A tryptophan on a loop near the target's N-terminus marked one end of the binding site, which ran across hydrophobic helix faces to a cluster of arginines. The target was a glutathione S-transferase family protein from Microvirga, and the binder was a three-helix minibinder of 79 residues. All structures and binding changes here were computed, not measured.

Target sequence: MVGTTWWSEDRFEQADVLSWISFQQSSLMLPLAQLRLHRARHPHRFVDPQMVKGWEQQAGQALGCLNDRLSELSDSDWLATAGHPSVADVVVYPYTRLARIGGIDLEVMPAVGKWLQRFESLPNYSPLIPGHPELNESTVEML

Starting binder: SSFEEIKKILKEFFREMIKKLAALNGDDDDDDFEDFFEEDLEIFLKAIKMVFKSEGDDGKGFEAFIKAIKEMVEELKKQ

The binder's first helix lay over target M29 and L30, its second ran from the arginines to that tryptophan, W6, and its third covered target W7 and I21. Each mutant was made from the baseline, meaning the best design so far, and compared with it. Mutations were carried forward only when the mutant came out ahead.

L to W at position 21, together with F to T at position 36, came out about level in the prediction. In the first helix, W21 met the same target residues as the leucine, L30 and Q34. In the second, F36 had rested against target A33, R36, L37 and R41, a surface that threonine only grazed. Either that packing was dispensable or the two mutations offset each other.

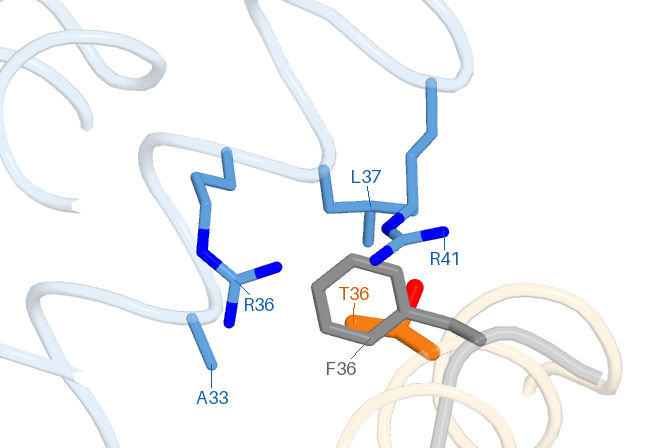
F to T at position 36, with the old side chain in gray, the new one in orange, and target A33, R36, L37 and R41 in blue. The close-ups each come from a single predicted structure, whose polar contacts are dashed; some don't hold up in repeat predictions, and the text doesn't count them.

V to I at position 51 was expected to enhance affinity, and this mutant became the baseline. Both residues sat against target W6 and V90, late in the second helix. Elsewhere, binder K53 gained a backbone hydrogen bond to target N124 and binder F65 reached target V87, while binder K46 lost its bond to target L128. The extra carbon may have improved the hydrophobic fit in this particular design.

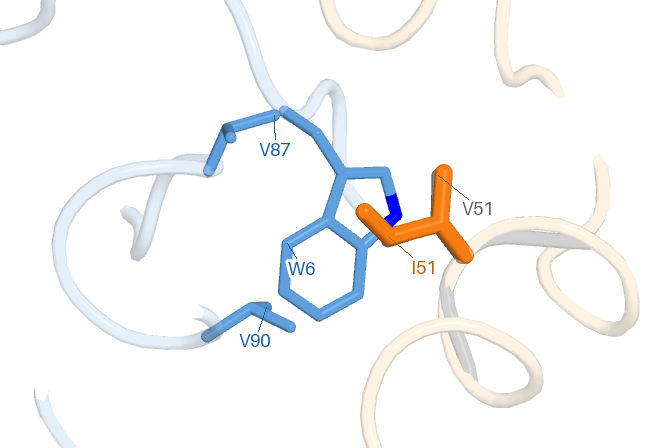
V to I at position 51, beside target W6, V87 and V90.

E to D at position 39 left predicted affinity essentially unchanged. The shorter acid kept the salt bridge from the second helix to target R41, suggesting that either length could deliver the charge.

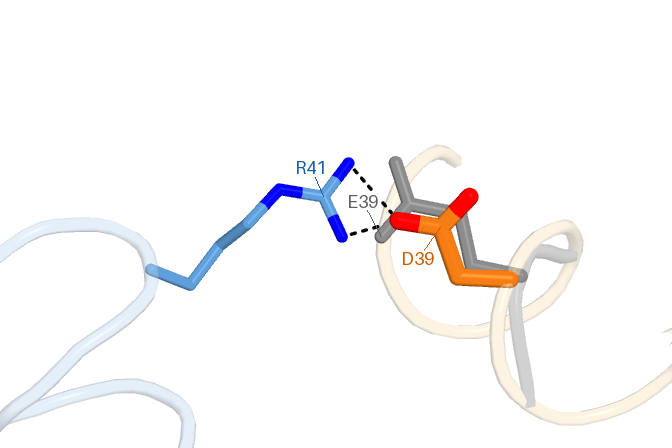
E to D at position 39, shown with target R41.

A mutant combining F to M at position 3 with F to Y at position 33 came out ahead in the prediction, and both mutations were kept. Position 3, in the first helix, had no lasting contact with the target in either form. On the second helix, Y33 leaned on target L37 as the phenylalanine had, and binder K46 regained its hydrogen bond to the backbone of target L128. A hydroxyl might suit a partly exposed ring, but the gain could not be assigned to either mutation.

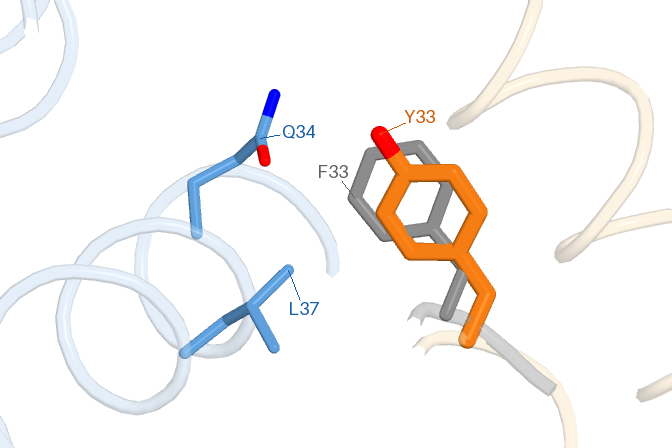
F to Y at position 33, near target Q34 and L37.

F to L at position 14 plus A to G at position 68 fell far behind in the prediction. Leucine in the first helix no longer reached target M29, and glycine in the third scarcely met target I21, where alanine had packed. Binder M72 also lost touch with that isoleucine. Both mutations removed hydrophobic surface, and glycine tends to destabilize helices, so either could have contributed.

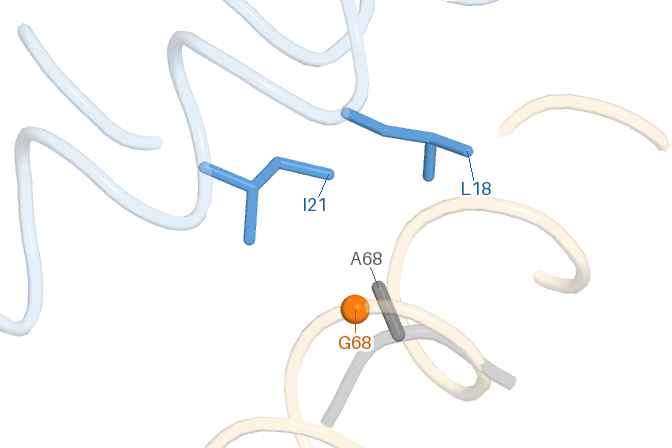
A to G at position 68, with target L18 and I21.

Changing E to W at position 55 and F to S at position 65 was expected to reduce affinity sharply. The loop glutamate had only brushed target T4, whereas the tryptophan settled against target W6. In the third helix, however, F65 had covered target V87 and V91, and serine kept just a faint contact with V87. A small polar group facing those valines was a plausible cost, though the tryptophan may have shared the blame.

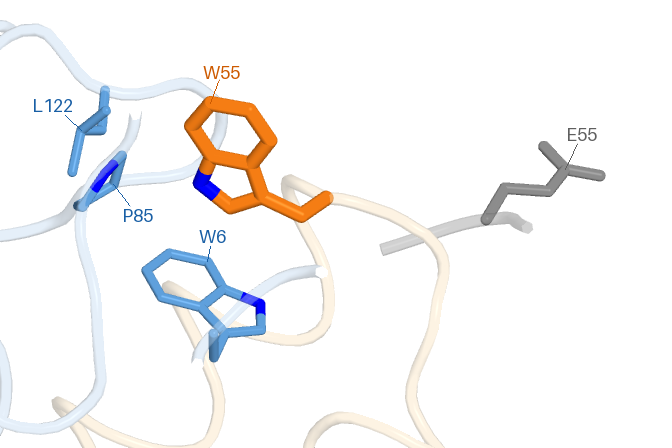
E to W at position 55, with the old binder laid onto the new pose and target W6, P85 and L122 drawn.

M to L at position 17 came out behind in the prediction. From the first helix, methionine had spanned target Q25, M29 and L30. Leucine held the latter two but missed Q25, and binder K20 slipped off target L30. The longer, unbranched side chain probably followed this surface better.

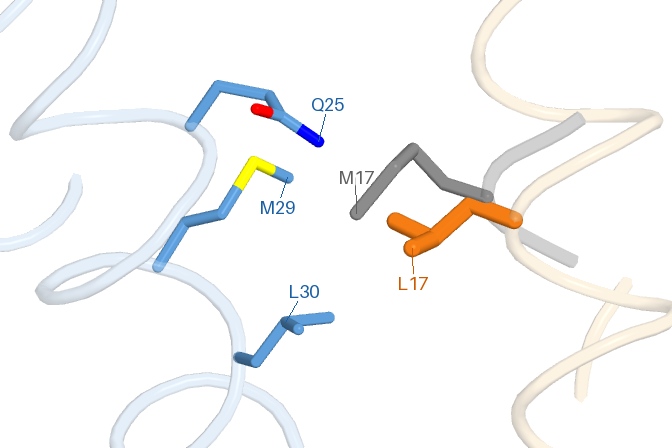
M to L at position 17, facing target Q25, M29 and L30.

Two second-helix mutations, D to E at position 32 and M to T at position 50, were together expected to reduce affinity. E32 preserved the salt bridge to target R45 but gave up the hydrogen bond and packing with target H42. T50 touched target W6 instead of F119, L122 and Y125, where methionine had lodged. Threonine seemed too short for that largely hydrophobic patch, although its effect was not isolated.

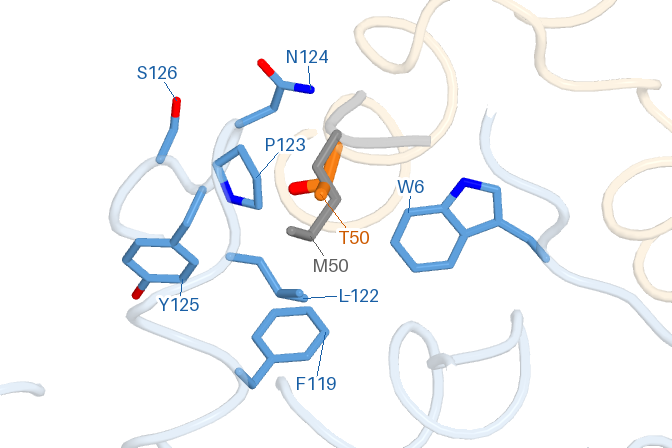
M to T at position 50, among target W6, F119, L122, P123, N124, Y125 and S126.

With K to R at position 46 and F to L at position 65, the mutant came out ahead in the prediction and became the baseline. On the second helix, arginine kept the packing and backbone hydrogen bond at target L128, dropped the bond to P127 and added packing against P130. Binder L65 stayed on target V91 while releasing V87. Arginine's broad end may have suited the proline-containing loop, and leucine, unlike the earlier serine, kept position 65 hydrophobic. Their separate contributions remained unknown.

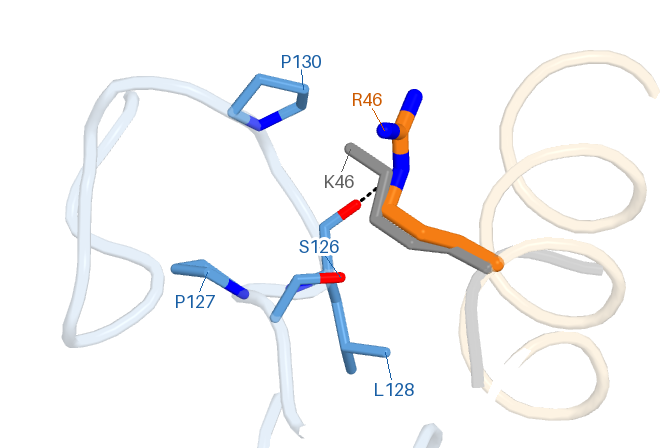
K to R at position 46, alongside target S126, P127, L128 and P130.

F to E at position 44 was expected to reduce affinity. The ring, midway along the second helix, had nestled among target Q24, V91, P94 and Y95, whereas glutamate made only glancing contact with Q24, Q25 and Y95. Binder N25 also lost its hydrogen bond to target Q34. The likely cost was lost packing, along with a charge placed in a mostly nonpolar spot.

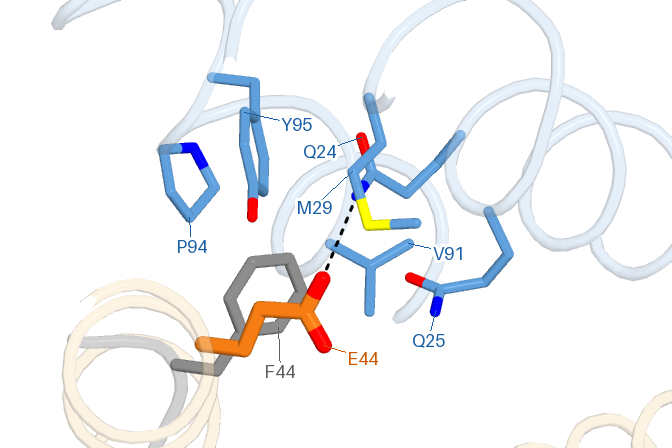
F to E at position 44, with target Q24, Q25, M29, V91, P94 and Y95.

D to K at position 32 made little difference to predicted affinity. The salt bridge to target R45 vanished, and lysine lay against that arginine despite their like charges. This tolerance suggested that the bridge contributed little, as is common for ion pairs exposed to water.

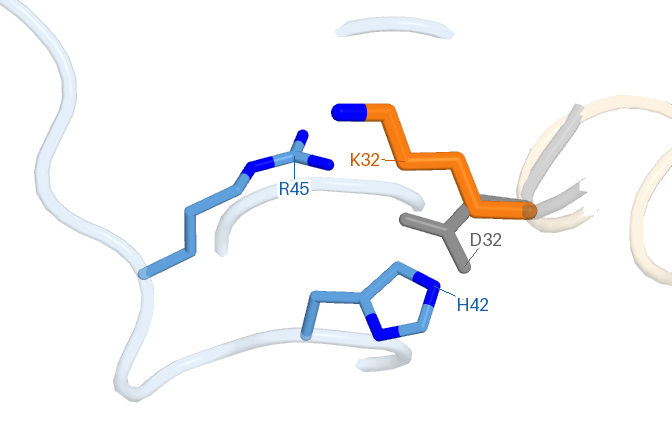
D to K at position 32, next to target H42 and R45.

The prediction put S to D at position 54 about even with the baseline. Both loop residues hydrogen-bonded to target W6. Nearby, binder D57 gained contact with that tryptophan, while binder D58 left target T5, moved its backbone bond from target T4 to G3 and approached the like charge of target E9. The loop apparently had more than one comparable arrangement.

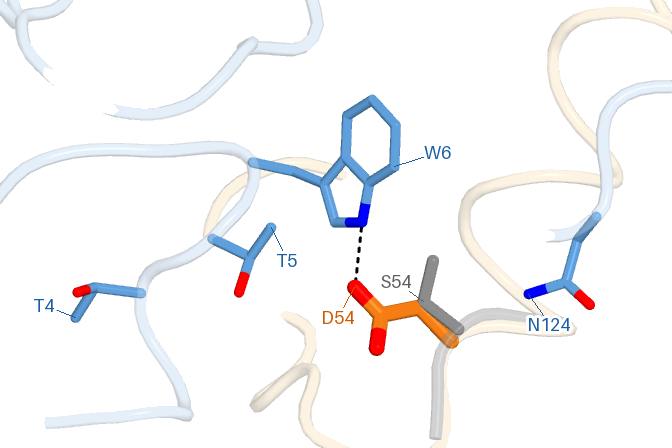
S to D at position 54, near target T4, T5, W6 and N124.

Pairing M to L at position 17 with D to K at position 32 put the mutant behind in the prediction. L17 again missed target Q25. K32 lay against target H42 and R45 and made a backbone hydrogen bond to the histidine. The single mutants pointed to leucine as the probable cause, with lysine's added contacts failing to compensate.

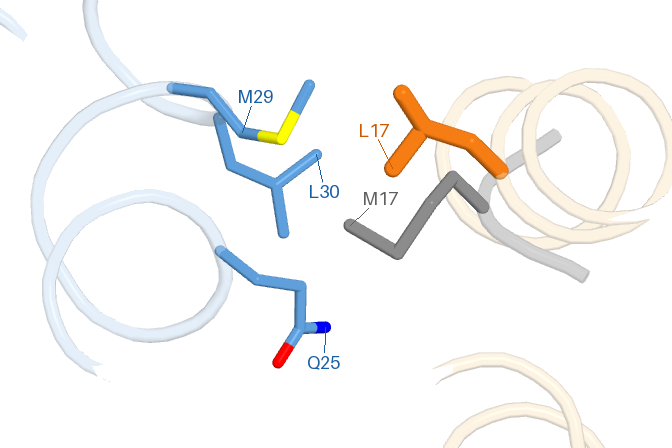
M to L at position 17, shown against target Q25, M29 and L30.

M to V at position 50, made with I to L at position 51, was expected to reduce affinity. Valine touched target W6 and N124 but lost F119, L122 and Y125. Leucine retained target W6 and V90 and added V87. The result echoed the threonine mutant and suggested a need for reach at position 50, though both tests included another mutation.

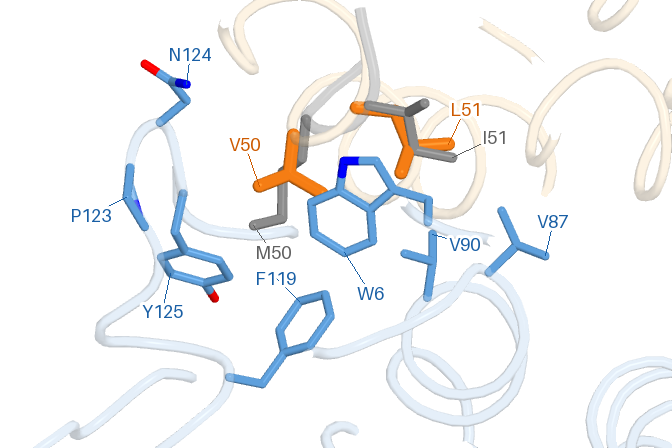
M to V at position 50 and I to L at position 51, with target W6, V87, V90, F119, P123, N124 and Y125.

S to N at position 2 was expected to leave affinity much as it was. Neither of these small polar residues, at the start of the first helix, made a persistent contact with the target.

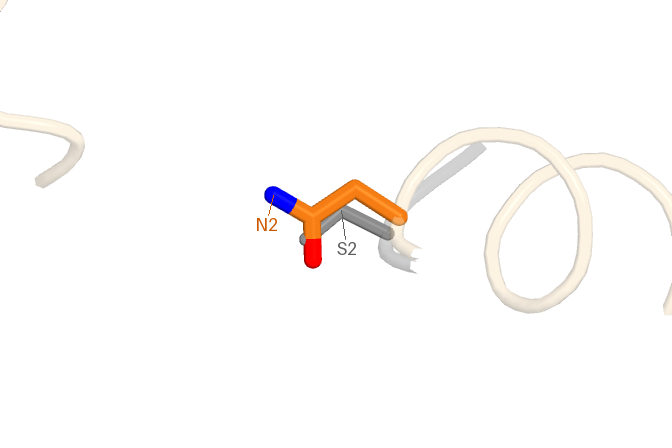
S to N at position 2, with no target residue close enough to be drawn.

The reversion of I to V at position 51 came out roughly level in the prediction, so isoleucine stayed. Valine kept target W6 but lost V90, and binder M50 picked up contact with the tryptophan. Isoleucine's earlier advantage may have depended on the surrounding sequence, which had since changed. The contacts did not settle the matter.

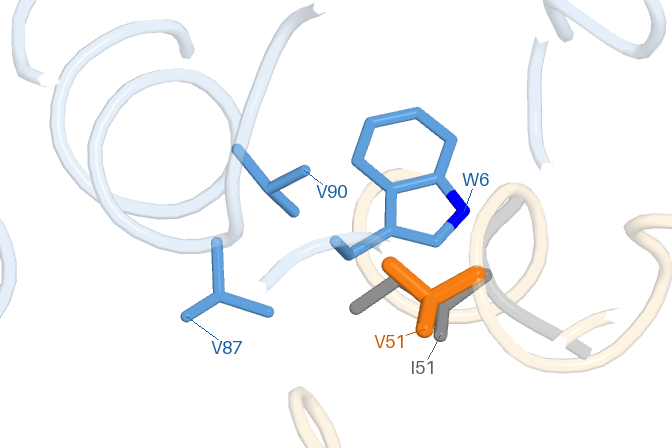
I to V at position 51, beside target W6, V87 and V90.

Predicted affinity held steady with L to S at position 24. Late in the first helix, leucine had only skimmed target L30 and M51, and serine was similarly marginal beside target Q34 and M51. There was probably little hydrophobic packing to lose.

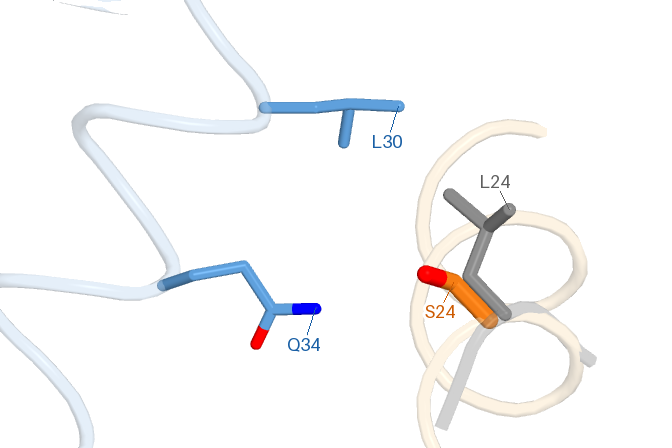
L to S at position 24, near target L30 and Q34.

K to N at position 60 and F to W at position 62, both in the third helix, came out behind in the prediction. N60 still rested on target W7 but lacked lysine's salt bridge to target E9. W62 lost the slight contact that phenylalanine had with target V87, and binder K53 lost its backbone bond to target N124. The missing charge pair could have been responsible, as could a bulkier ring disturbing the binder's own packing.

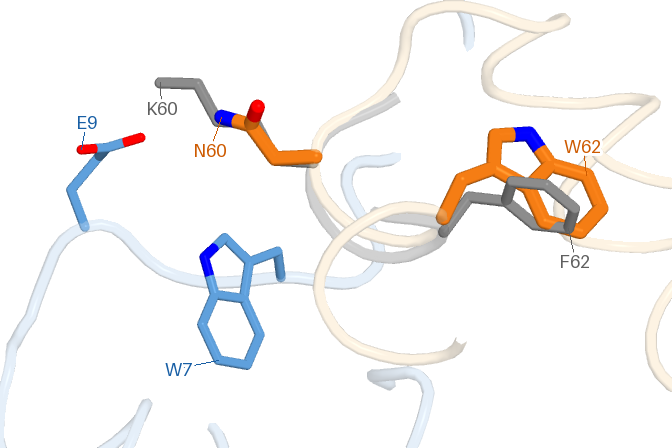
K to N at position 60 and F to W at position 62, with target W7 and E9.

The best design overall carried F to M at position 3, F to Y at position 33, K to R at position 46, V to I at position 51 and F to L at position 65. It came out far ahead of the start in the prediction, with a confidently modelled interface.

Final binder: SSMEEIKKILKEFFREMIKKLAALNGDDDDDDYEDFFEEDLEIFLRAIKMIFKSEGDDGKGFEALIKAIKEMVEELKKQ

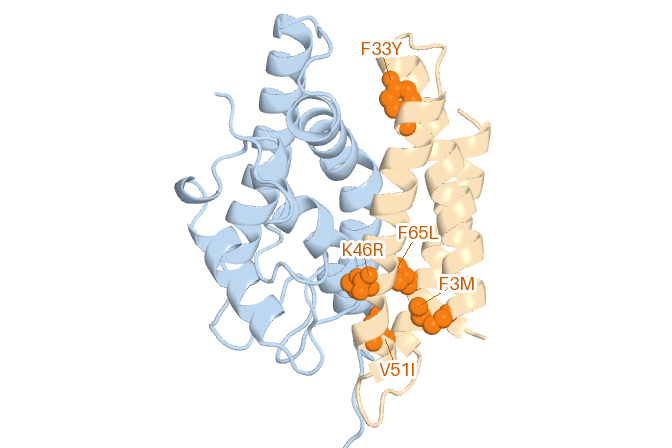
The whole final complex, with the target in pale blue, the binder in pale orange and the side chains that differ from the start as orange spheres.

The predictions favored a binder with a well-filled hydrophobic face. The clearest preferences were for flexible M17 across target Q25, M29 and L30, and for aromatic F44 against target V91, P94 and Y95. Paired mutations suggested a long nonpolar residue at position 50 for target F119, L122 and Y125, and leucine or phenylalanine at position 65 for target V91. They also supported keeping binder F14, Y33, R46, K60 and A68, without isolating any of them. At position 51, beside target W6, isoleucine matched or bettered valine. Binder D40 paired with target R36 and Y95 in both the starting and final models, but was never varied.

Binder positions 2, 24, 32, 39 and 54 tolerated the single mutations tried, including a charge reversal beside target R45. What the predictions disfavored was leucine at position 17, an acid at position 44, and combinations that put short side chains or glycine where the binder covered the target's hydrophobic patches.